# Fitting a minibinder to a cysteine peptidase inhibitor

The surface this binder covers is a stretch of beta strands flanked by loops, where charged and polar side chains sit among exposed hydrophobic ones. It belongs to an inhibitor of cysteine peptidase from Pseudomonadota, and the binder is an 80-residue protein that meets it with three helices.

Target sequence: MSDRVVTRNDQGRTITVQTGDAIVLRIEENLSTGYNWDIAAESGPVLALQHSEHVAATGGLMGCSGMRLLHFVAQAPGSQPIRLQLRRPWDPPNQAIDQFSVTVVVN

Starting binder: SNYFIKYYAKNPKALIEKFKEYKEMIKALLKEPVDLETLEDFRKFLEEIGKELKFSKKLRKEYREVMKLLRKAIRKAKSQ

Every structure and binding outcome here comes from computation, not measurement. Each mutant is made from the running best and compared with it, and edits always refer to the binder.

## Helices 1 and 2 on the strands

The first mutant combines K18R, E24I and D41A. Binder K18 forms a salt bridge with target D38, E24 has no lasting contact, and D41 lies against target W90. Introducing these edits increases predicted affinity, and the mutant becomes the running best. R18 keeps the bridge and adds hydrogen bonds to the target's N36 and W37 backbone, while I24 meets target L31 and A41 stays on W90. Arginine's extra hydrogen-bond donors and the removal of acids beside hydrophobic groups could all contribute.

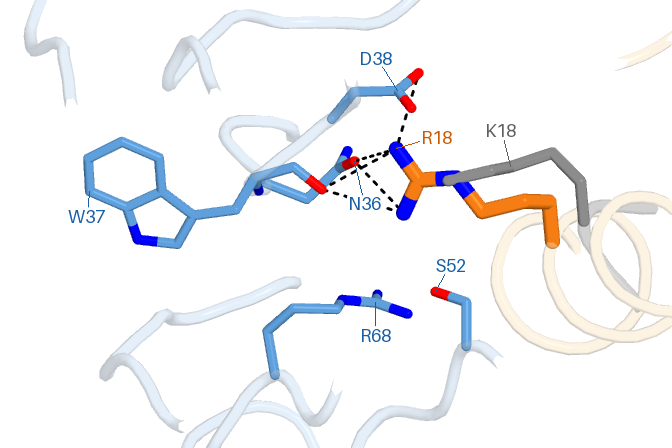
K18R beside target N36, W37, D38 and R68, with the old side chain in gray, the new one in orange and target residues in blue. Each close-up shows one of several predicted models, with close polar atoms joined by dashes; the text counts only contacts that most of the models share.

Next come Y3K and E17H. Binder Y3 rests on target A40, A41 and E42, while E17 grazes target H51 and S52. The predicted result is a loss of affinity. H17 settles against H51, but K3 finds no stable partner. A flexible lysine probably cannot replace the ring's broad surface, even near an acid.

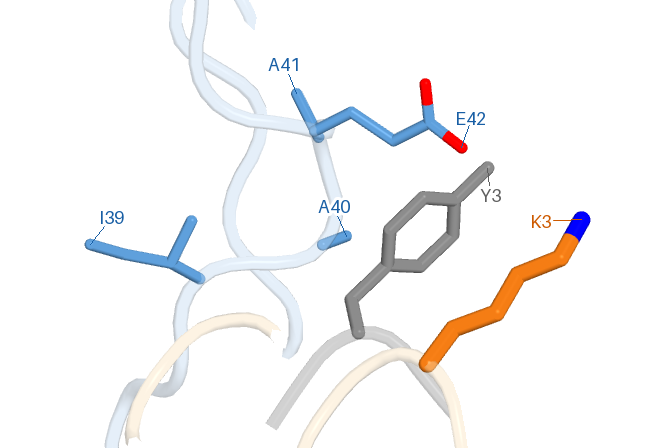
Y3K near target I39, A40, A41 and E42.

Y3F and R18E alter that same tyrosine and the arginine bridging to target D38. They may leave the binder far less potent than the running best. F3 touches target I39 and E42, but E18 only brushes N36. Charge reversal beside D38 is a likely cause, though the missing tyrosine hydroxyl may also matter.

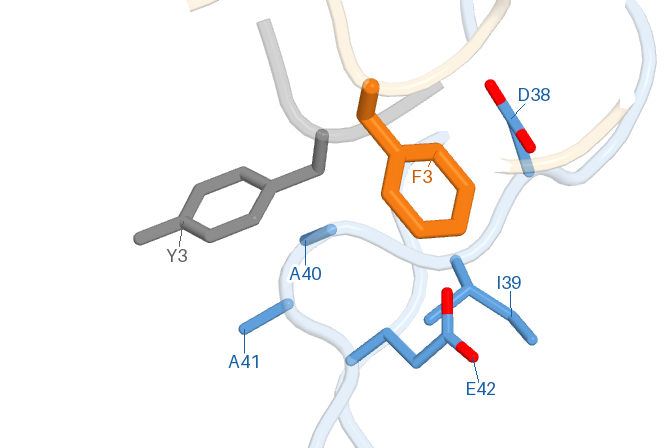
Y3F beside target I39, A40, A41 and E42.

A14M and M25K replace an alanine skimming target S52 and a methionine lying on target L31 and N36. With both made, the binder is expected to bind much worse. M14 reaches target Q50 and H51, and K25 meets G34 and hydrogen-bonds to N36. However, R18 loses its own bond to N36, and I24 leaves L31. A charge at position 25 seems to unsettle this largely nonpolar patch.

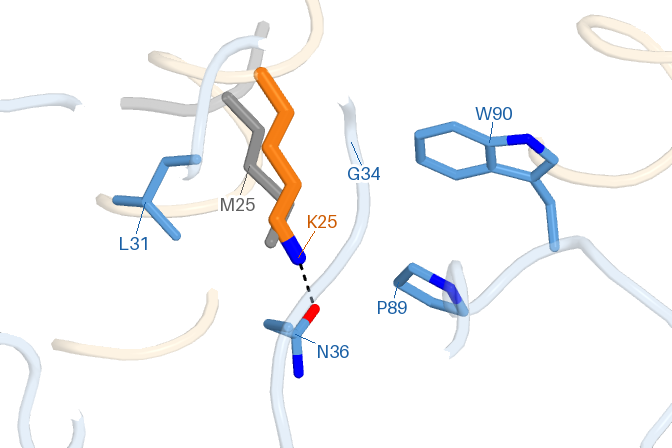
M25K among target L31, G34, N36, P89 and W90.

## The rim of the interface

Of the binder residues changed by N2K, K27R, P33G and D35P, only K27 has a steady contact, with target M62. Predicted affinity stays about where it is, and the running best is kept. R27 merely grazes M62 and the other three remain off the target, suggesting that these peripheral positions contribute little.

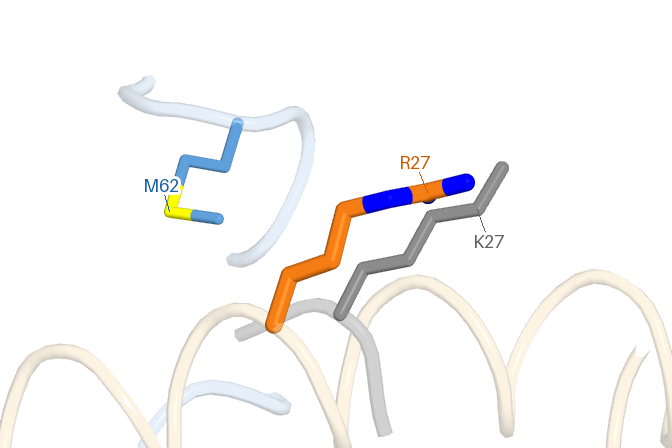
K27R next to target M62.

S1M, Y3K and Y22W change a serine brushing target P93, the tyrosine on target A40 to E42, and a tyrosine on target P89. Introducing them sharply decreases modelled affinity. The binder shifts: M1 holds nothing, K3 drifts toward target Q85 and P93, and Y7 leaves target L49, although W22 stays on P89. Losing Y3 may free helix 1 to slide, with the bulkier tryptophan perhaps adding strain.

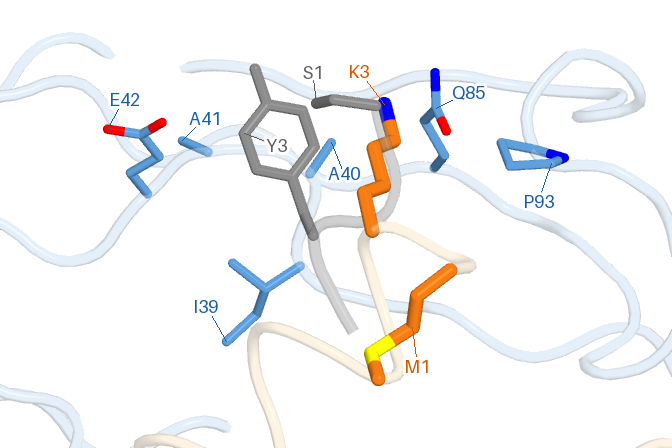
Y3K and S1M with target A40, A41, E42, Q85 and P93.

K6V, Y8K and A14L replace a lysine salt-bridged to target E42, a tyrosine hydrogen-bonded to target D38, and the alanine near target S52. The prediction is rough parity, so the running best stands. V6 and K8 make no lasting contact, while L14 lies on target L49 and H51. Either the new packing offsets the lost polar bonds, or those bonds are worth little.

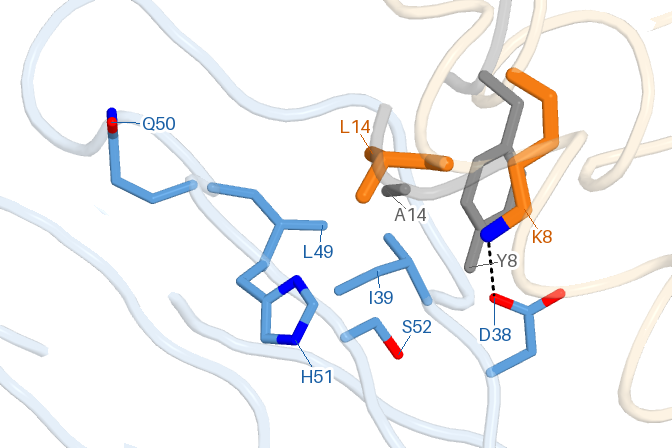
A14L and Y8K with target D38, I39, L49, Q50 and H51.

## Around the target's W90 loop

Binder M25 sits on target L31 and N36, A28 on S32, and F42 on W90. Swapping them through M25N, A28F and F42E may make the binder far less potent. No reliable bound arrangement emerges, so there are no new contacts to read. Two hydrophobic side chains turn polar and a small one turns bulky, and any of these could be responsible.

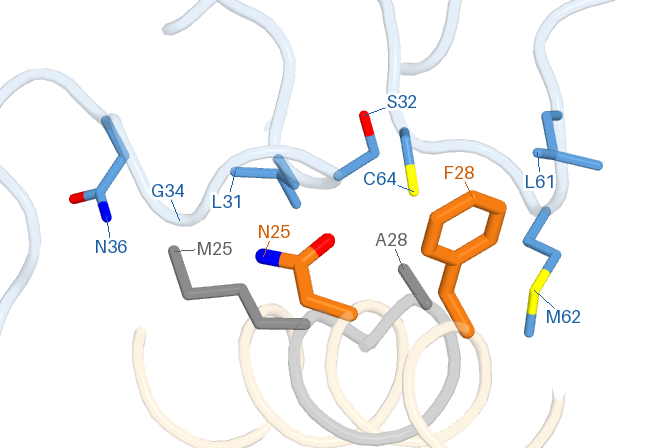
M25N and A28F, laid onto the earlier design's pose, near target L31, S32, G34 and N36.

N11Q and F42Y change an asparagine at the fringe of target L49 and the phenylalanine on target W90. If both are made, the binder is predicted to bind worse. Q11 still grazes L49 and Y42 still lies on W90, so the contacts do not explain the drop.

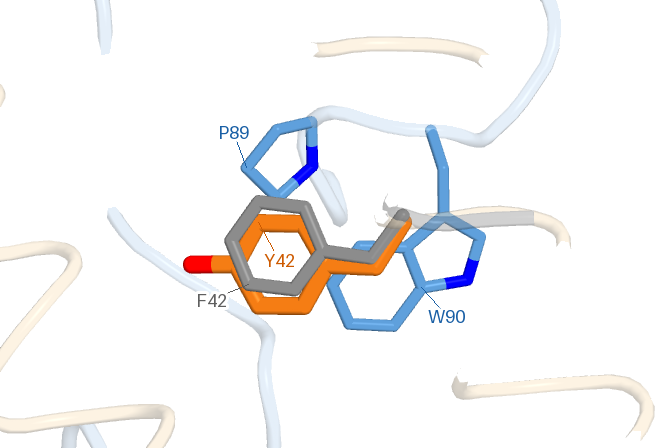
F42Y beside target P89 and W90.

E17Q and F42M replace a glutamate skimming target H51 and S52 and that same phenylalanine. Predicted affinity improves greatly, making this the running best. Q17 only brushes target S52 and E53, and M42 keeps W90. Helix 1 also resettles: binder Y3 gains target I39 and S43, Y7 hydrogen-bonds to the target's Q50 backbone, and K6 gives up its salt bridge. Flexible methionine may let the binder seat better, and shedding a charge near target E53 may help too.

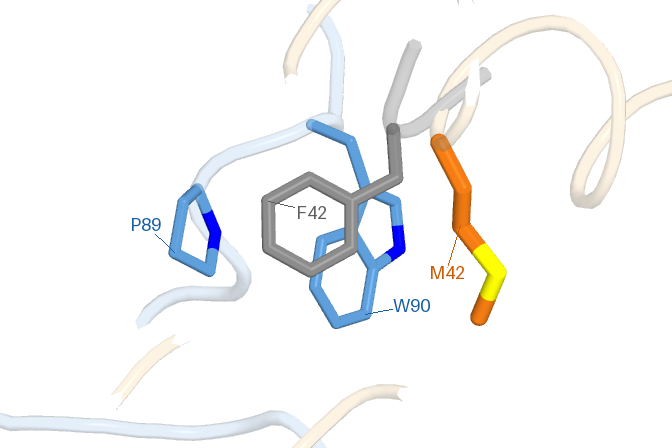
F42M beside target P89 and W90.

## From the strands to the neighbouring loops

The next mutant carries Y7F and R18K. Binder Y7 lies on target L49 and bonds to the Q50 backbone, while R18 bonds to target N36. Introducing the pair lowers computed affinity. F7 rests on L49 and Q50 without the hydrogen bond, and K18 keeps the bond to N36. The cost could come from the lost hydroxyl or the smaller charged group, and this mutant cannot separate them.

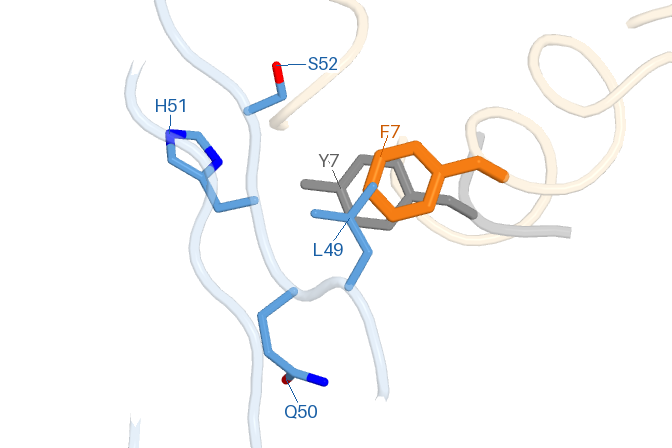
Y7F with target L49, Q50, H51 and S52.

Y3L, Q17P and K31A come next. Binder Y3 now spans target I39, E42, S43 and L49, Q17 grazes target S52 and E53, and K31 lies on target M62. The result is a large predicted loss. L3 sits on target A40 to E42, P17 hardly reaches S52, and A31 loses M62. Leucine may fill the tyrosine's site poorly, and proline is liable to distort helix 2.

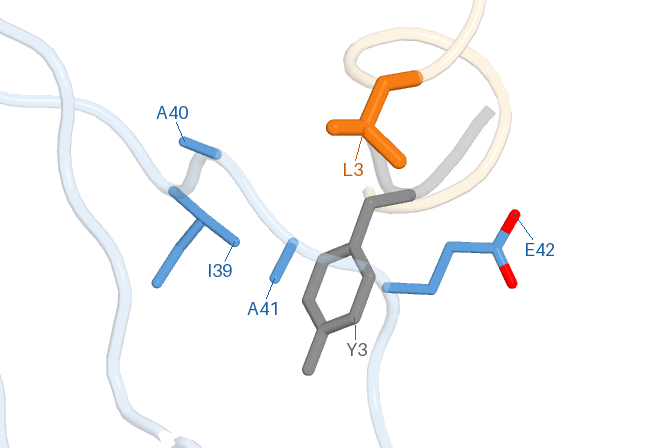
Y3L near target I39, A40, A41 and E42, with the old binder laid onto the new pose.

F4S and F45G remove rings that rest on target D38 and I39 and on target P89 and W90, respectively. They may render the binder much less potent. S4 just brushes target E42, G45 holds nothing, and the binder moves. Stripping hydrophobic bulk from two separate patches probably leaves too little to hold it in place.

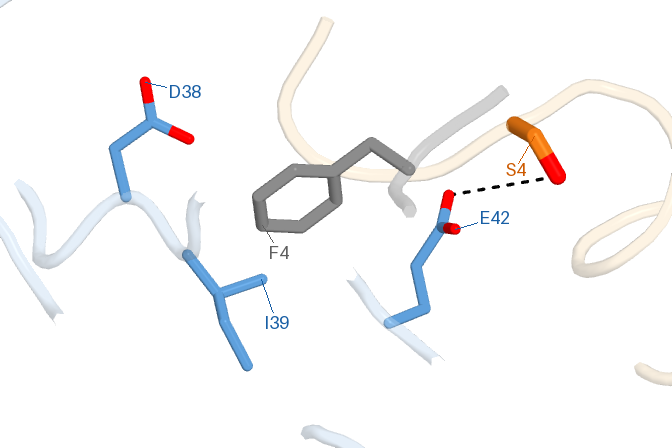
F4S near target D38, I39 and E42.

R18H and M42F replace the arginine bonded to target N36 and the methionine on target W90. With these edits, binding is expected to be far worse. H18 only skims target S52 and R68, and F42 stays on W90, but the binder shifts and Y7 loses its backbone bond. Histidine likely lacks the reach for N36, and the returning ring may undo the fit seen with methionine.

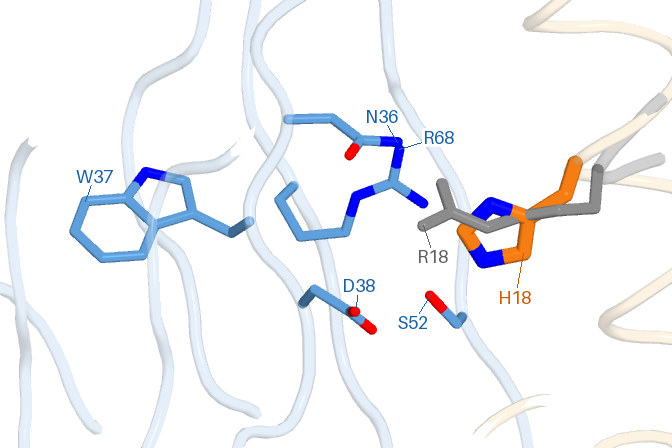
R18H among target N36, W37, D38, S52 and R68.

N2K, I24V and M25G change a residue with no steady contact, the isoleucine on target L31, and a methionine now spanning target L31, G34, N36, P89 and W90. Predicted affinity weakens sharply. K2 stays free and V24 keeps L31, but G25 scarcely reaches it. N2K also appears in an earlier neutral mutant, so the likeliest culprit is the gap left by methionine, compounded by glycine's poor support for a helix.

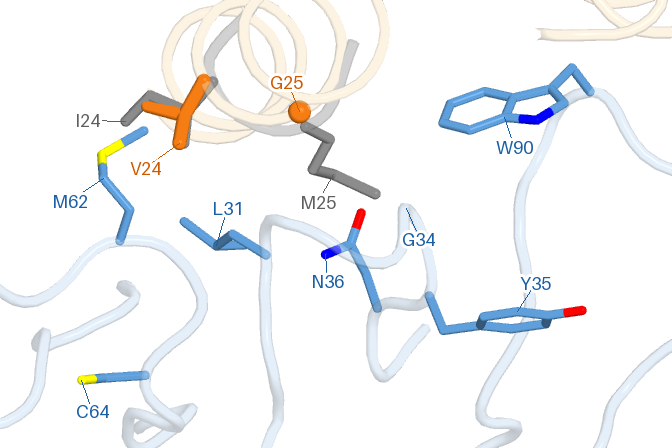
M25G and I24V with target L31, G34, N36 and W90.

S1D, Y3E, I16G and R18Q alter two residues without steady contacts, S1 and I16, along with the tyrosine between target I39 and L49 and the arginine on target N36. Introducing them greatly decreases predicted affinity. The complex has no dependable pose. Plausibly, the new acids repel target D38 and E42, while glycine loosens helix 2.

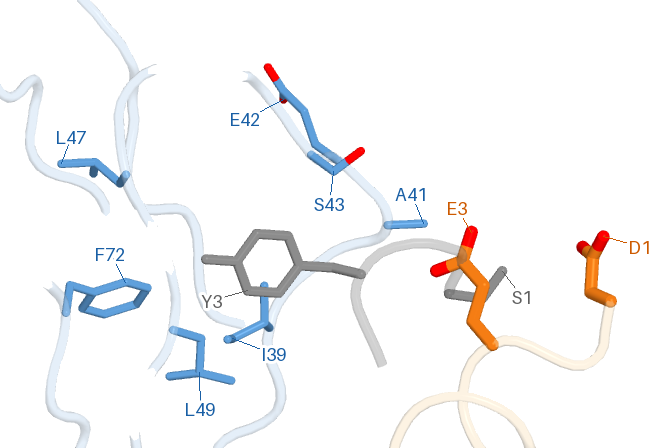
Y3E and S1D, laid onto the earlier design's pose, near target I39, E42, S43 and L49.

## The two ends of the interface

F4Y, E21V, K31E and M42G arrive together. Binder F4 lies on target D38 and I39, K31 on M62, and M42 on W90, while E21 bonds to the target's H54 backbone and bridges to R68. A large loss is predicted. The binder shifts, and Y4 gains a hydrogen bond to target R87, but V21, E31 and G42 make only glancing contact. That new bond apparently cannot repay the lost polar anchor and packing.

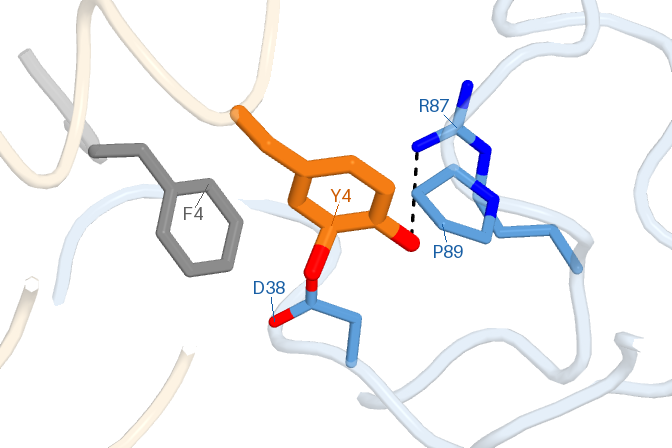
F4Y with target D38, R87 and P89, with the old binder laid onto the new pose.

Y3F, K31F and F45Y change the tyrosine between target I39 and L49, the lysine on target M62, and the ring on target P89 and W90. They may leave the binder far less potent. F31 and Y45 keep their partners, but F3 touches only target A40, and Y7 loses its backbone bond. That points toward Y3F, whose missing hydroxyl may help position the ring.

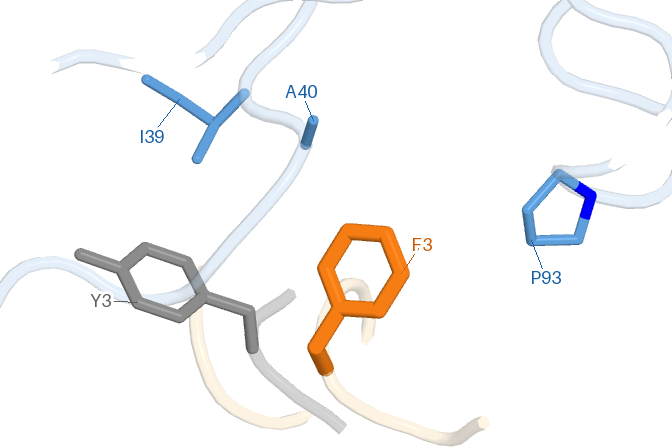
Y3F near target I39, A40 and P93, with the old binder laid onto the new pose.

F4M, Y7F, L29F and F45Y replace residues on target D38 and I39, on L49 and Q50, on T33 and W90, and on P89 and W90, respectively. If all are made, the binder is predicted to bind better, and the mutant becomes the running best. M4 links target I39 and L49, F7 lies on L49 and Q50, and F29 and Y45 keep their partners. Binder S1 gains hydrogen bonds to target D38 and the I39 backbone. Closer hydrophobic packing may explain the gain. Y7F and F45Y each appear earlier in a losing mutant, so their companions evidently matter.

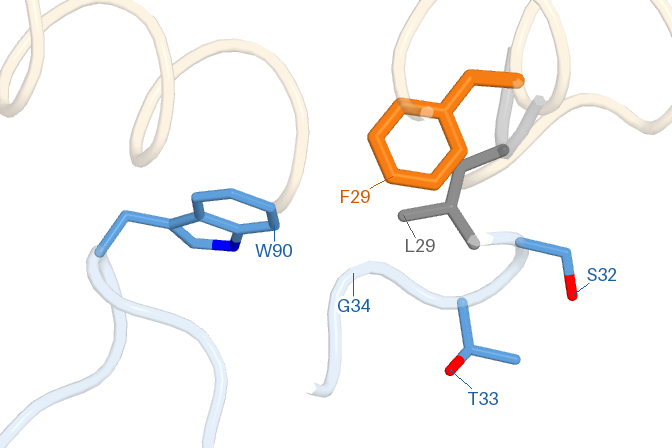
L29F beside target S32, T33, G34 and W90.

## The whole interface

That mutant is the overall best, with far stronger predicted binding than the start and a confidently modelled interface. It carries F4M, Y7F, E17Q, K18R, E24I, L29F, D41A, F42M and F45Y.

Final binder: SNYMIKFYAKNPKALIQRFKEYKIMIKAFLKEPVDLETLEAMRKYLEEIGKELKFSKKLRKEYREVMKLLRKAIRKAKSQ

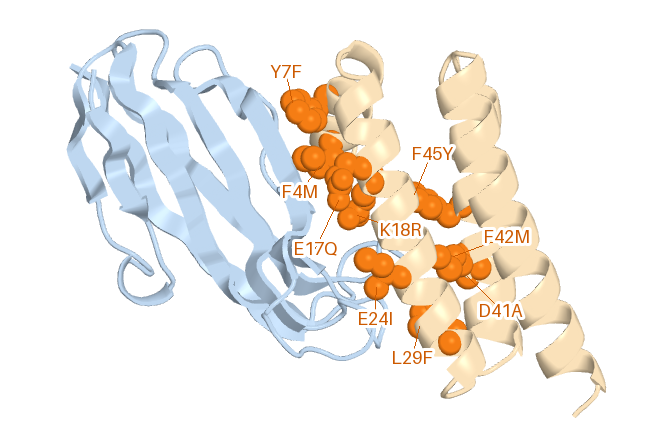
The final complex, with the target in pale blue, the binder in pale orange and side chains that differ from the start as orange spheres.

## What this target wants from a binder

The predictions favor two hydrophobic patches with polar anchors between them, though edits always come in groups, so single-position preferences are inferences. Around target I39 and L49, they favor tyrosine at binder position 3, supported by a large nonpolar side chain at 4 and an aromatic ring at 7. Every mutant that replaces Y3 fares worse, even with phenylalanine.

Around target L31, P89 and W90, they favor methionine at binder positions 25 and 42, aromatic rings at 22 and 45, and nonpolar side chains at 24, 29 and 41. Between the patches, they favor binder R18 reaching target N36 and binder E21 holding the target's H54 backbone and R68. Binder positions 2, 6, 8, 27, 33 and 35 look more forgiving.

The predictions argue against charges or glycine in the core hydrophobic contacts, proline within helix 2, an acid at binder position 18 facing target D38, and a ring in place of the binder's M42.